# Mutating a nanobody against a TNase-like protein

The target is a TNase-like domain-containing protein from Rhodobacterales, possibly a single domain of it: MYLIDGDTADVGNDRFRLVGYDTPETYKPRCRYEKALGDEATRRARQLVREAGTVEFIVLPGRDKYGRGLARIFLHGHDLGSILISEGLARPYRGGRRQSWCG

The binder starts as this nanobody: EVQLVESGGGVVQPGGSLRLSCAASGFTISSYGMYWYRQAAGIERELIASIFTSGYTNYVDSVKGRFTISRDNSENTMYLQMNSLRAEDTGLYYCAALRITGGYDYLRYWGQGTLVTVSS

This is the structural model for those sequences.
Amino acid sequence: MYLIDGDTADVGNDRFRLVGYDTPETYKPRCRYEKALGDEATRRARQLVREAGTVEFIVLPGRDKYGRGLARIFLHGHDLGSILISEGLARPYRGGRRQSWCG
Amino acid sequence: EVQLVESGGGVVQPGGSLRLSCAASGFTISSYGMYWYRQAAGIERELIASIFTSGYTNYVDSVKGRFTISRDNSENTMYLQMNSLRAEDTGLYYCAALRITGGYDYLRYWGQGTLVTVSS
């Protein structure tokens, strides 16, 4: 498993959106703050997964509008998204319009 | 040696029922997320049901209320109870197991599939 960023993971050839939260964009950020926070969210997510060792990767039915699979990651019973939200590196997200990280 | 072996497929009339089994050997299913996929001819494999190590289940909307995924850890077997079958449920049904190990590594196993045909 490889985390592309804080809310996107690859397992083999399959790409998954990690549902329930949103991390700042790192590929085409709208501002320096968004880039910096998105890079930190990515680094922190990778660190948490590495330190947990064994994680529970839960595949959910359905796909998003980009054709990605849907999943959640749990670290010894703790949702990765919830941890990132608690650390200020992500926001809750249930679909719809994303809030800007810039101003 | 790791194996997943599906059984219970067959030909059934619309409105009928089938129970699929997925027997595992070479590993213990209790530590894996377990999954049923189906594949109709000419299209890609679709995840239809999942059961987690905690026992929580999820279903694609088209099967909710008709299909029930379950596991019996003492028999090392997962099941799919399929009720109120429809013609569009026709396809090859695969079980799969997934566990993430070491943060970057994963273990994924697939069965060979069992055919379900719903026709009058």
């Amino acid at each position: 498993m490889y985390l592309i960023d804080g809310d996107t993971a690859d397992v083999g050839n399959d790409r998954f959106r990690l549902v329930g939260y949103d991390t700042p964009e790192t590929y085409k950020p709208r501002c320096r703050y968004e880039k910096a926070l998105g890079d930190e969210a990515t680094r922190r997510a990778r660190q948490l997964v590495r330190e947990a060792g064994t994680v529970e990767f839960i595949v959910l039915p359905g796909r998003d509008k980009y054709g990605r699979g849907l999943a959640r990651i749990f670290l010894h019973g703790h949702d990765l998204g919830s941890i990132l939200i608690s650390e200020g590196l992500a926001r809750p997200y249930r679909g719809g319009r994303r809030q800007s990280w810039c101003g | 040696e790791v194996q997943l072996v599906e059984s219970g497929g067959g030909v059934v009339q619309p409105g009928g029922s089938l129970r699929l089994s997925c027997a595992a050997s070479g590993f213990t299913i209790s530590s894996y997320g377990m999954y049923w996929y189906r594949q109709a001819a000419g299209i890609e494999r679709e995840l239809i049901a999942s059961i987690f190590t905690s026992g929580y289940t999820n279903y694609v909307d088209s099967v909710k209320g008709r299909f029930t995924i379950s596991r019996d850890n003492s028999e090392n077997t997962m099941y799919l109870q399929m009720n109120s079958l429809r013609a569009e449920d026709t396809g090859l049904y695969y079980c799969a197991a997934l566990r993430i190990t070491g943060g970057y590594d994963y273990l994924r196993y697939w069965g060979q599939g069992t055919l379900v045909t719903v026709s009058s």

The site centres on the target's strand residues E56 to V59 and the adjoining L60 and P61. The nanobody meets this stretch with its binding loops, CDR1, CDR2 and CDR3, and its framework residue L47. CDR3 also reaches target M1, V11, G12, D14, G53 and V55.

Every structure and outcome here is a computational prediction, and none comes from an experiment. Numbering runs sequentially along each chain, without an antibody scheme. Each mutant is made from, and compared with, the best design so far, called the incumbent.

## Y35F

What happens when binder Y35, in CDR1, loses its hydroxyl? Y35F is predicted to be damaging. The tyrosine rests against target V59 and hydrogen-bonds to the backbone of F57 and V59, whereas the mutant cannot be placed reliably. Phenylalanine keeps the ring but cannot make those bonds, which suggests that the hydroxyl matters.

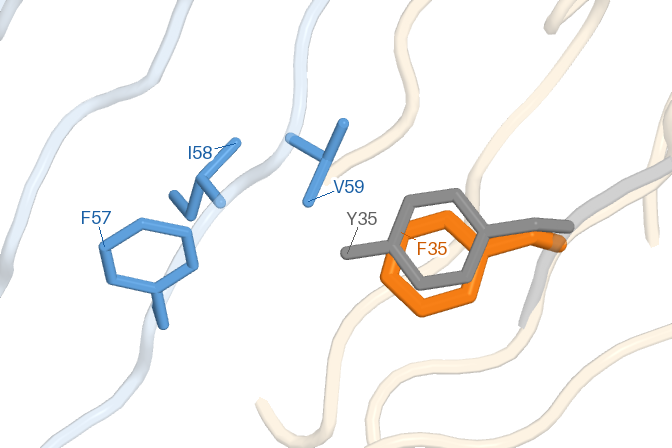
Y35F is shown with the old side chain in gray, the new one in orange, and target F57, I58 and V59 in blue. Each close-up shows one of several predicted models, with close polar atoms joined by dashes; the discussion ignores those that don't recur across predictions.

## Y35V

How does valine fare at the same position? Y35V is predicted to be severely damaging, and no dependable complex emerges. Valine lacks both the hydroxyl and the ring, so it probably falls short of the target strand that tyrosine reaches.

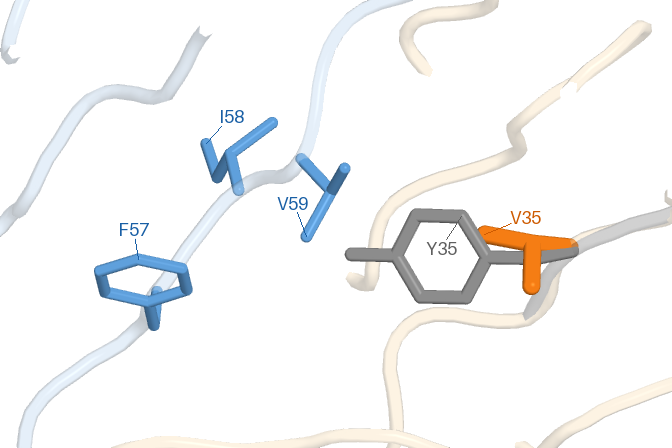
Y35V is laid onto the earlier design's pose, beside target F57, I58 and V59.

## Y104F

What follows from removing the hydroxyl of binder Y104, in CDR3? Y104F is predicted to be advantageous and becomes the incumbent. The backbone hydrogen bond with target M1 persists, and the ring now nestles against M1, L3, R46, V49 and R50, although binder G102 loses its backbone bond with target G53. A ring without a polar tip is plausibly easier to bury among hydrophobic side chains and arginine stems.

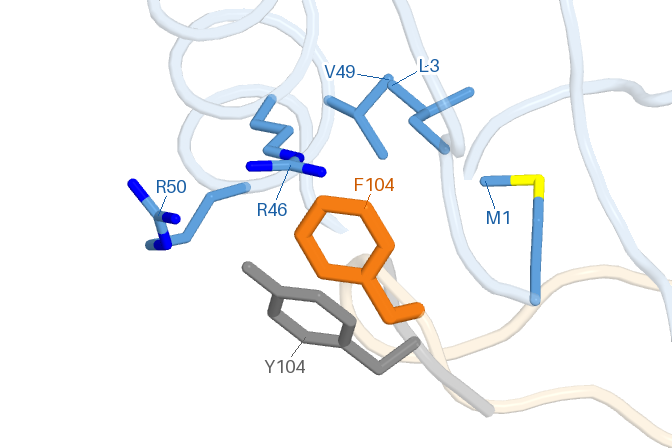
Y104F appears with target M1, L3, R46, V49 and R50.

## T53S

Does it matter whether binder position 53, in CDR2, is threonine or serine? T53S is predicted to be tolerated, with no clear change, so the incumbent stays. Either hydroxyl hydrogen-bonds to target E56, suggesting that threonine's methyl is dispensable. Elsewhere, binder V60 gains contact with target P61, and binder Y106 loses a hydrogen bond to the backbone of target G12.

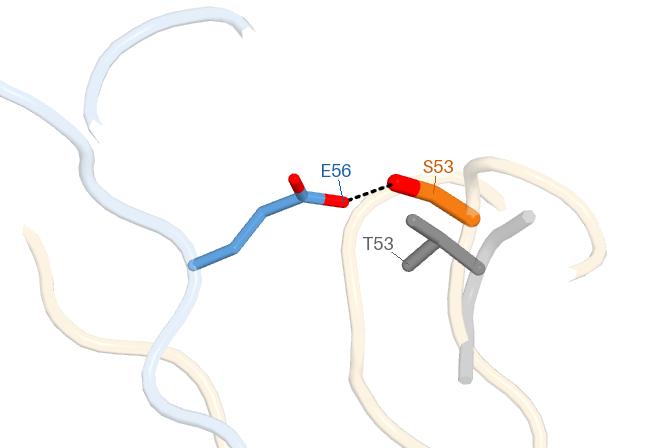
T53S is drawn next to target E56.

## R108H

What does histidine do in place of binder R108, in CDR3? The prediction for R108H is strongly damaging. Arginine forms a salt bridge with target D14, while the mutant's placement is uncertain. Histidine is shorter and mostly uncharged at neutral pH, so it probably cannot maintain that pairing.

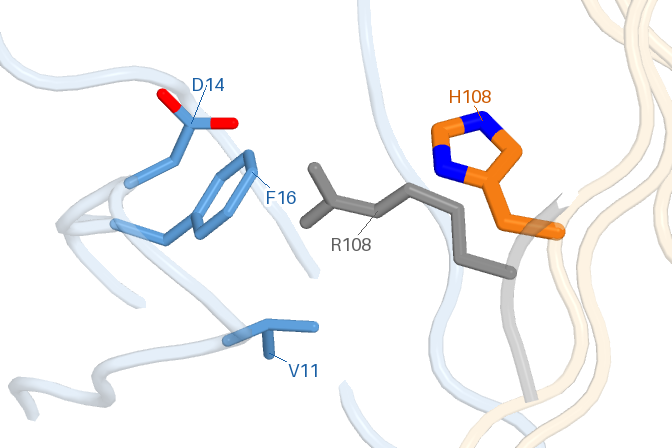
R108H is shown with target V11, D14 and F16.

## Y106L

How does leucine compare with tyrosine at binder position 106, in CDR3? Y106L is predicted to be highly damaging. Tyrosine lies against target V11 and hydrogen-bonds to the backbone of G12. The mutant gives no trustworthy structure, but leucine has no polar group on its side chain, so hydrophobicity alone appears insufficient here.

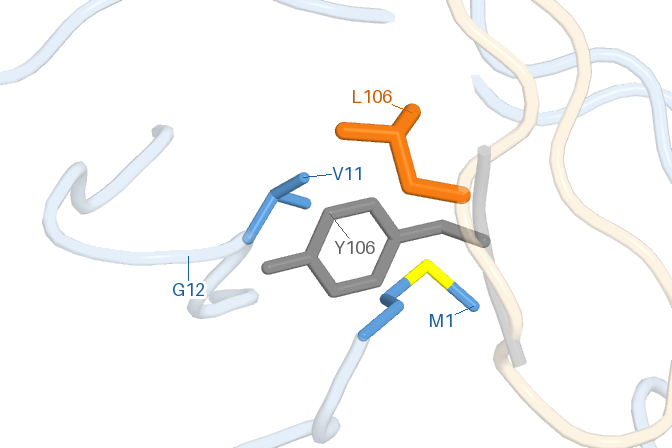
Target M1, V11 and G12 accompany Y106L.

## F52N

What if binder F52, in CDR2, becomes a small, polar asparagine? F52N is predicted to be advantageous and is carried forward with Y104F. Phenylalanine contacts target I58 and L60, whereas asparagine lies against E56 and I58. Binder S50 regains its starting hydrogen bond to the backbone of target V59, and binder N58 again meets target L60. Binder F104 loses contact with target L3, and binder Y106 its bond to target G12. The smaller residue may let CDR2 settle more closely along the strand.

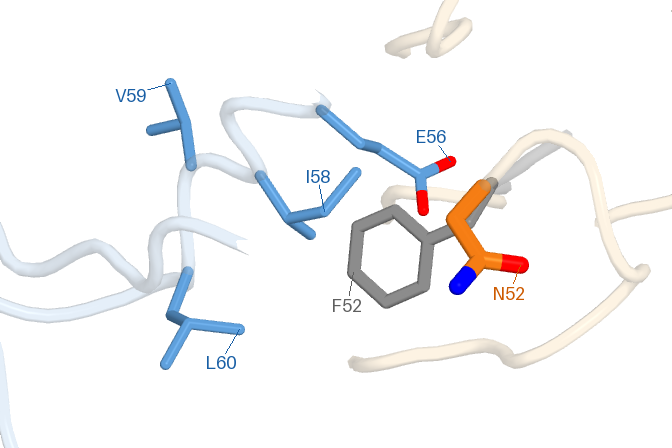
F52N is seen alongside target E56, I58, V59 and L60.

## L98I

What comes of swapping binder L98, in CDR3, for its isomer? L98I is predicted to be very damaging. Leucine presses against target F57, and the mutant has no well-defined binding position. Isoleucine branches closer to the backbone, which may spoil the fit against that ring or alter the loop's base.

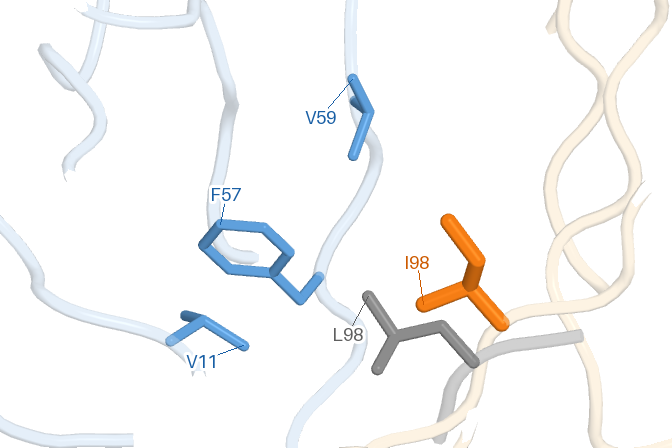
L98I is pictured with target V11, F57 and V59.

## Y106E

How does a negative charge fare at binder position 106? Y106E is predicted to be strongly advantageous, and it joins the incumbent. Tyrosine contacts target V11 and G12, while glutamate keeps only V11.

The gains appear in CDR2: binder S50 meets target I58, and binder N52 and Y56 hydrogen-bond to target E56 and R72, respectively. Binder N58 and F104 lose contact with target P61 and R50, respectively, and binder G103 loses a backbone bond with target G53. The nanobody may be seated better overall, but the glutamate has no modelled charged partner, and its own contacts do not explain the gain.

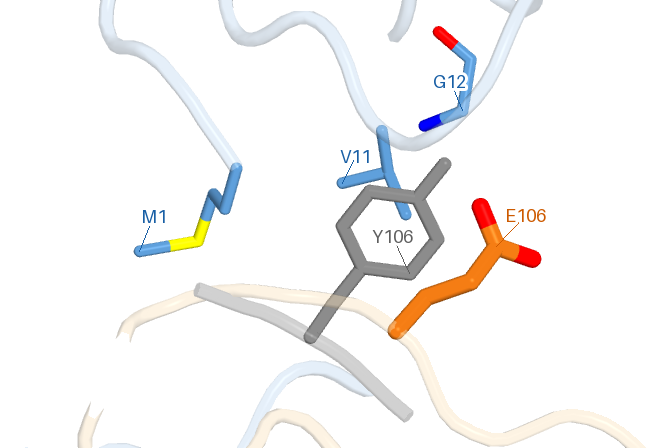
Y106E is displayed with target M1, V11 and G12.

## S50D

What about a negative charge at binder S50, in CDR2? S50D is predicted to be severely damaging. Serine sits against target I58 and hydrogen-bonds to the backbone of V59, but the mutant cannot be positioned with confidence. Aspartate is larger, costly to bury and normally unable to donate a side-chain hydrogen bond, any of which could be responsible.

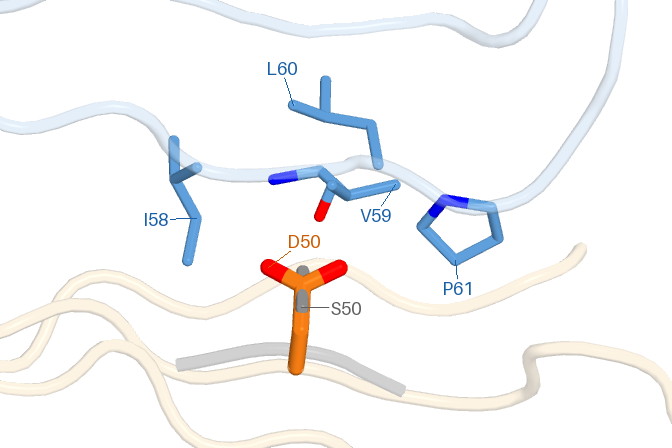
S50D is overlaid on the earlier design's pose, with target I58, V59, L60 and P61.

## E106R

What does reversing the charge at binder position 106 do? E106R is predicted to be highly damaging. Arginine contacts target V11 just as glutamate does, and binder I100 now reaches V11 too. However, binder S50, L98 and I100 lose their respective contacts with target I58, F57 and V55. The long, positive side chain may disturb packing well beyond its own position.

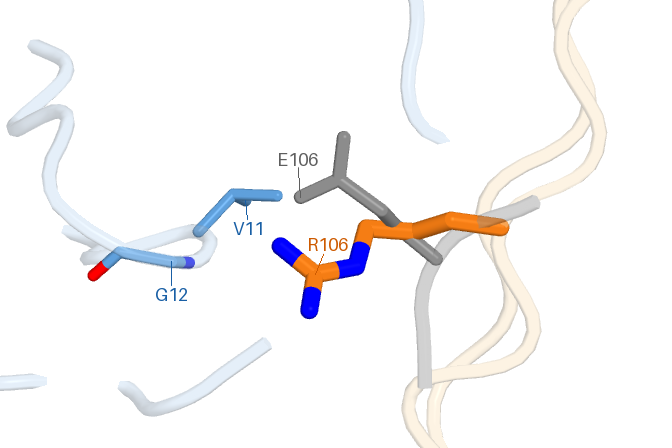
E106R is shown beside target V11 and G12.

## I100V

How does trimming a methyl from binder I100, in CDR3, affect the design? The computed effect of I100V is strongly damaging. Both residues touch target M1, V55 and F57. Binder G102 and G103 gain backbone bonds with target G53 and M1, respectively, and binder F104 meets target Y2. Meanwhile, binder Y35 and S50 lose packing against target I58, as does binder T53 against target E56. Perhaps the shorter side chain draws CDR3 inward at the expense of the other loops.

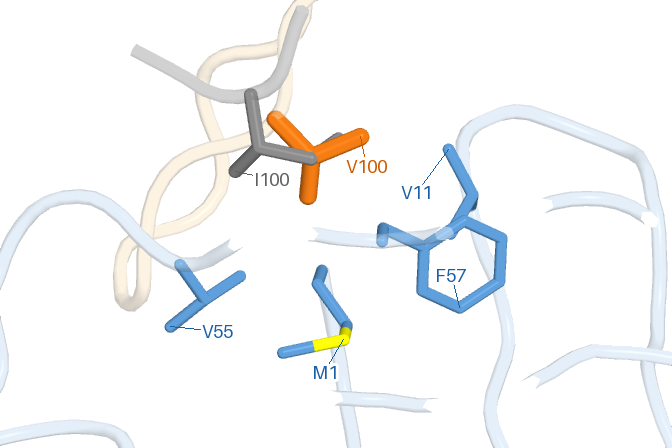
I100V appears among target M1, V11, V55 and F57.

## E106N

What happens with a neutral amide at binder position 106? E106N is predicted to be very damaging. Glutamate rests on target V11, while the mutant yields no reliable arrangement. Asparagine is shorter and uncharged, so charge, reach or both may matter, and polarity alone seems inadequate.

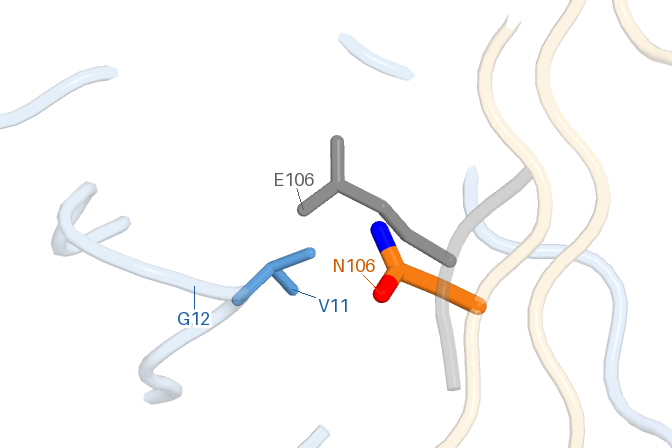
E106N is drawn with target V11 and G12.

## Y59I

What is the effect of isoleucine at binder Y59, in CDR2? Y59I is predicted to be severely damaging. Tyrosine only grazes target P61, and the mutant's binding position is unresolved, so the contacts do not explain the result. The ring might support the nanobody's own structure.

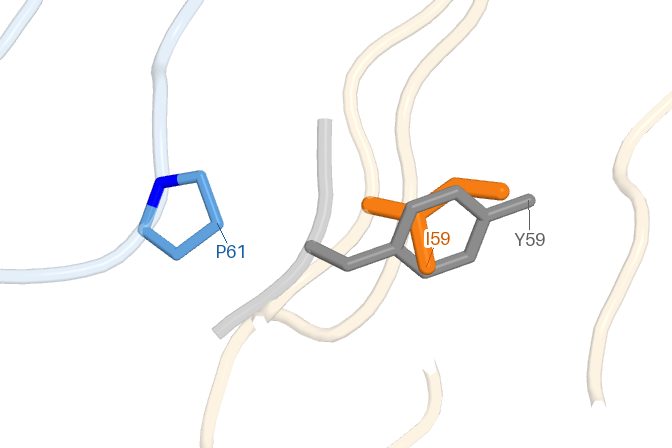
Y59I is pictured near target P61.

## F104I

How does an aliphatic side chain compare with the ring of binder F104? For F104I, the prediction is strongly damaging. Phenylalanine fits against target M1, V49 and V55 while its backbone bonds with that of M1. No convincing complex is found with isoleucine, which is also hydrophobic but may lack the reach and flat surface to fill this patch.

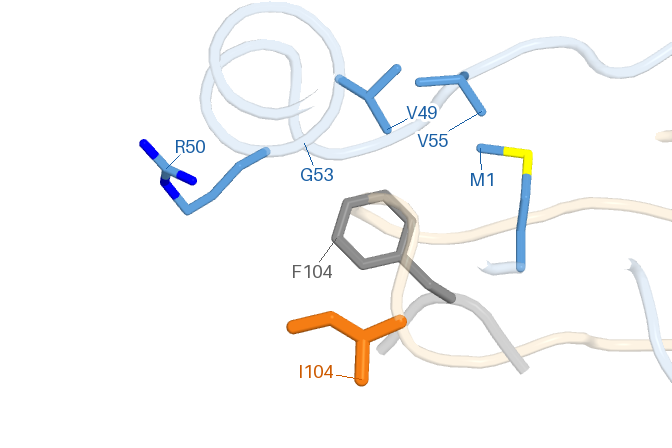
F104I is shown with target M1, V49, R50, G53 and V55.

## T53R

What does a positive charge do at binder position 53? T53R is predicted to be tolerated, about level with the incumbent, which keeps threonine. Arginine retains the packing and backbone hydrogen bond with target E56, and replaces the side-chain hydrogen bond with a salt bridge. The cost of desolvating and ordering a flexible side chain may cancel the added attraction.

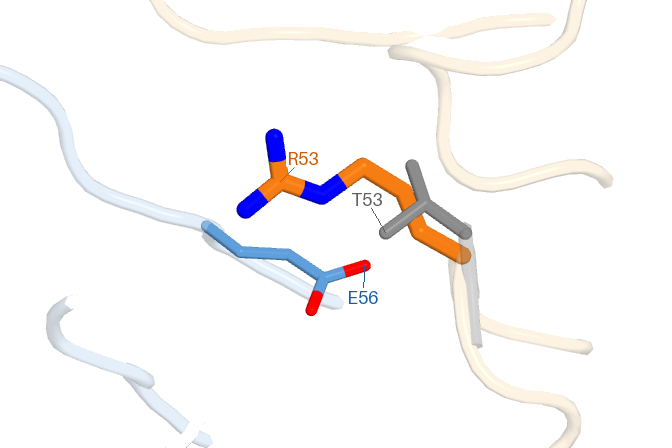
T53R appears beside target E56.

## Y56R

How does arginine fare at binder Y56, also in CDR2? Y56R is predicted to be highly damaging. Tyrosine lies against target I58, R72 and F74 and hydrogen-bonds to R72, whereas the mutant has no secure placement. The mutation removes the ring and probably brings a repelling charge close to target R72.

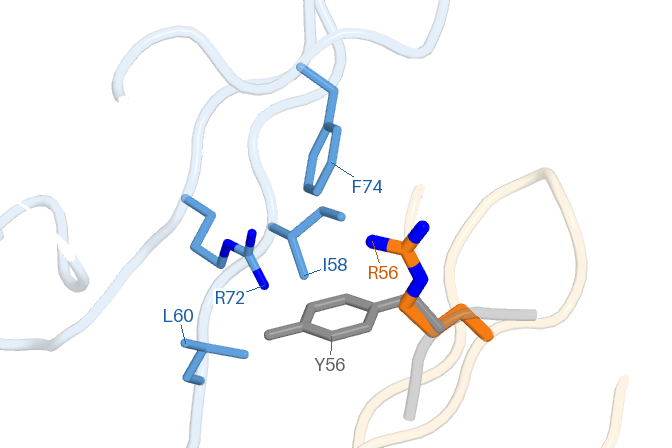
Y56R is displayed with target I58, L60, R72 and F74.

## F104V

What does valine do at binder position 104? F104V is predicted to be severely damaging, and the complex cannot be modelled dependably. Valine is smaller still than isoleucine, so it probably leaves uncovered much of the surface that phenylalanine occupies on target M1, V49 and V55.

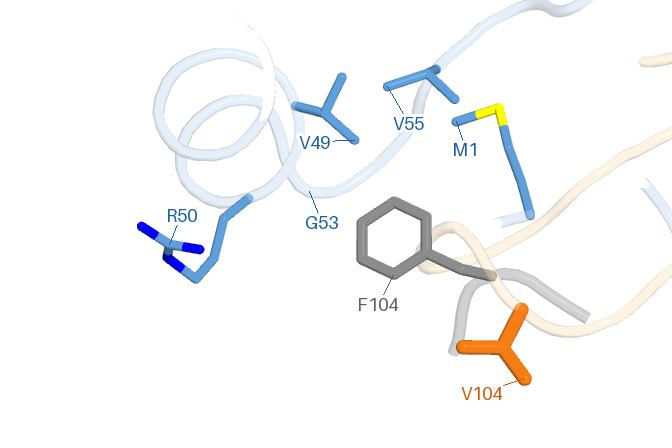
F104V is superimposed on the earlier design's pose, with target M1, V49, R50, G53 and V55.

## Y104F, F52N and Y106E together

The best design carries these three mutations and is predicted to be far better than the start, with a confidently modelled interface.

Its sequence is: EVQLVESGGGVVQPGGSLRLSCAASGFTISSYGMYWYRQAAGIERELIASINTSGYTNYVDSVKGRFTISRDNSENTMYLQMNSLRAEDTGLYYCAALRITGGFDELRYWGQGTLVTVSS

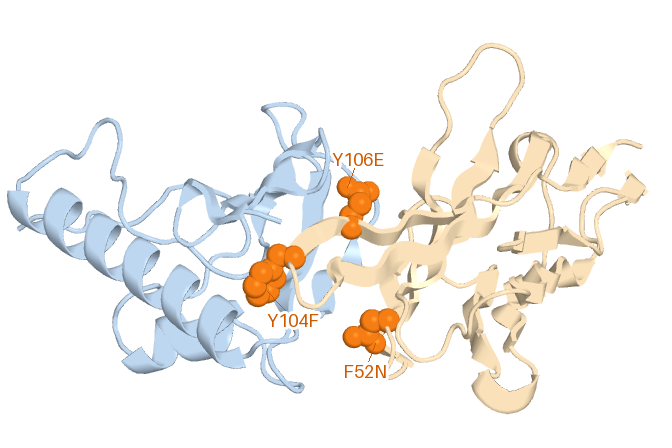
The whole final complex shows the target in pale blue and the binder in pale orange, with the side chains changed by F52N, Y104F and Y106E as orange spheres.

## What this target wants from a binder

Along the target strand from E56 to V59, the predictions favor close packing combined with neutral hydrogen-bonding groups. Binder Y35 and S50 offer hydroxyls to the target backbone, and asparagine is preferred to phenylalanine at position 52. Position 53 accepts threonine, serine or arginine, each engaging target E56. Binder Y56 supplies a ring and a hydrogen bond at target R72, while binder L47 and N58, both untested, cover target L60.

In CDR3, the predictions favor precise hydrophobic shapes: leucine at 98 against target F57, isoleucine at 100 against target M1, V55 and F57, and phenylalanine at 104 against target M1, V49 and V55. Glutamate is the best residue tried at 106, although its contacts do not reveal why. Binder Y59 and R108 are also worth keeping, even though neither is among the final design's main contacts.

The predictions argue against removing the hydroxyl at binder position 35, placing aspartate at 50 or arginine at 56, and using leucine, asparagine or arginine at 106. They also disfavor isoleucine at 98, valine at 100, and either residue at 104, where similar hydrophobicity appears to be no substitute for fit.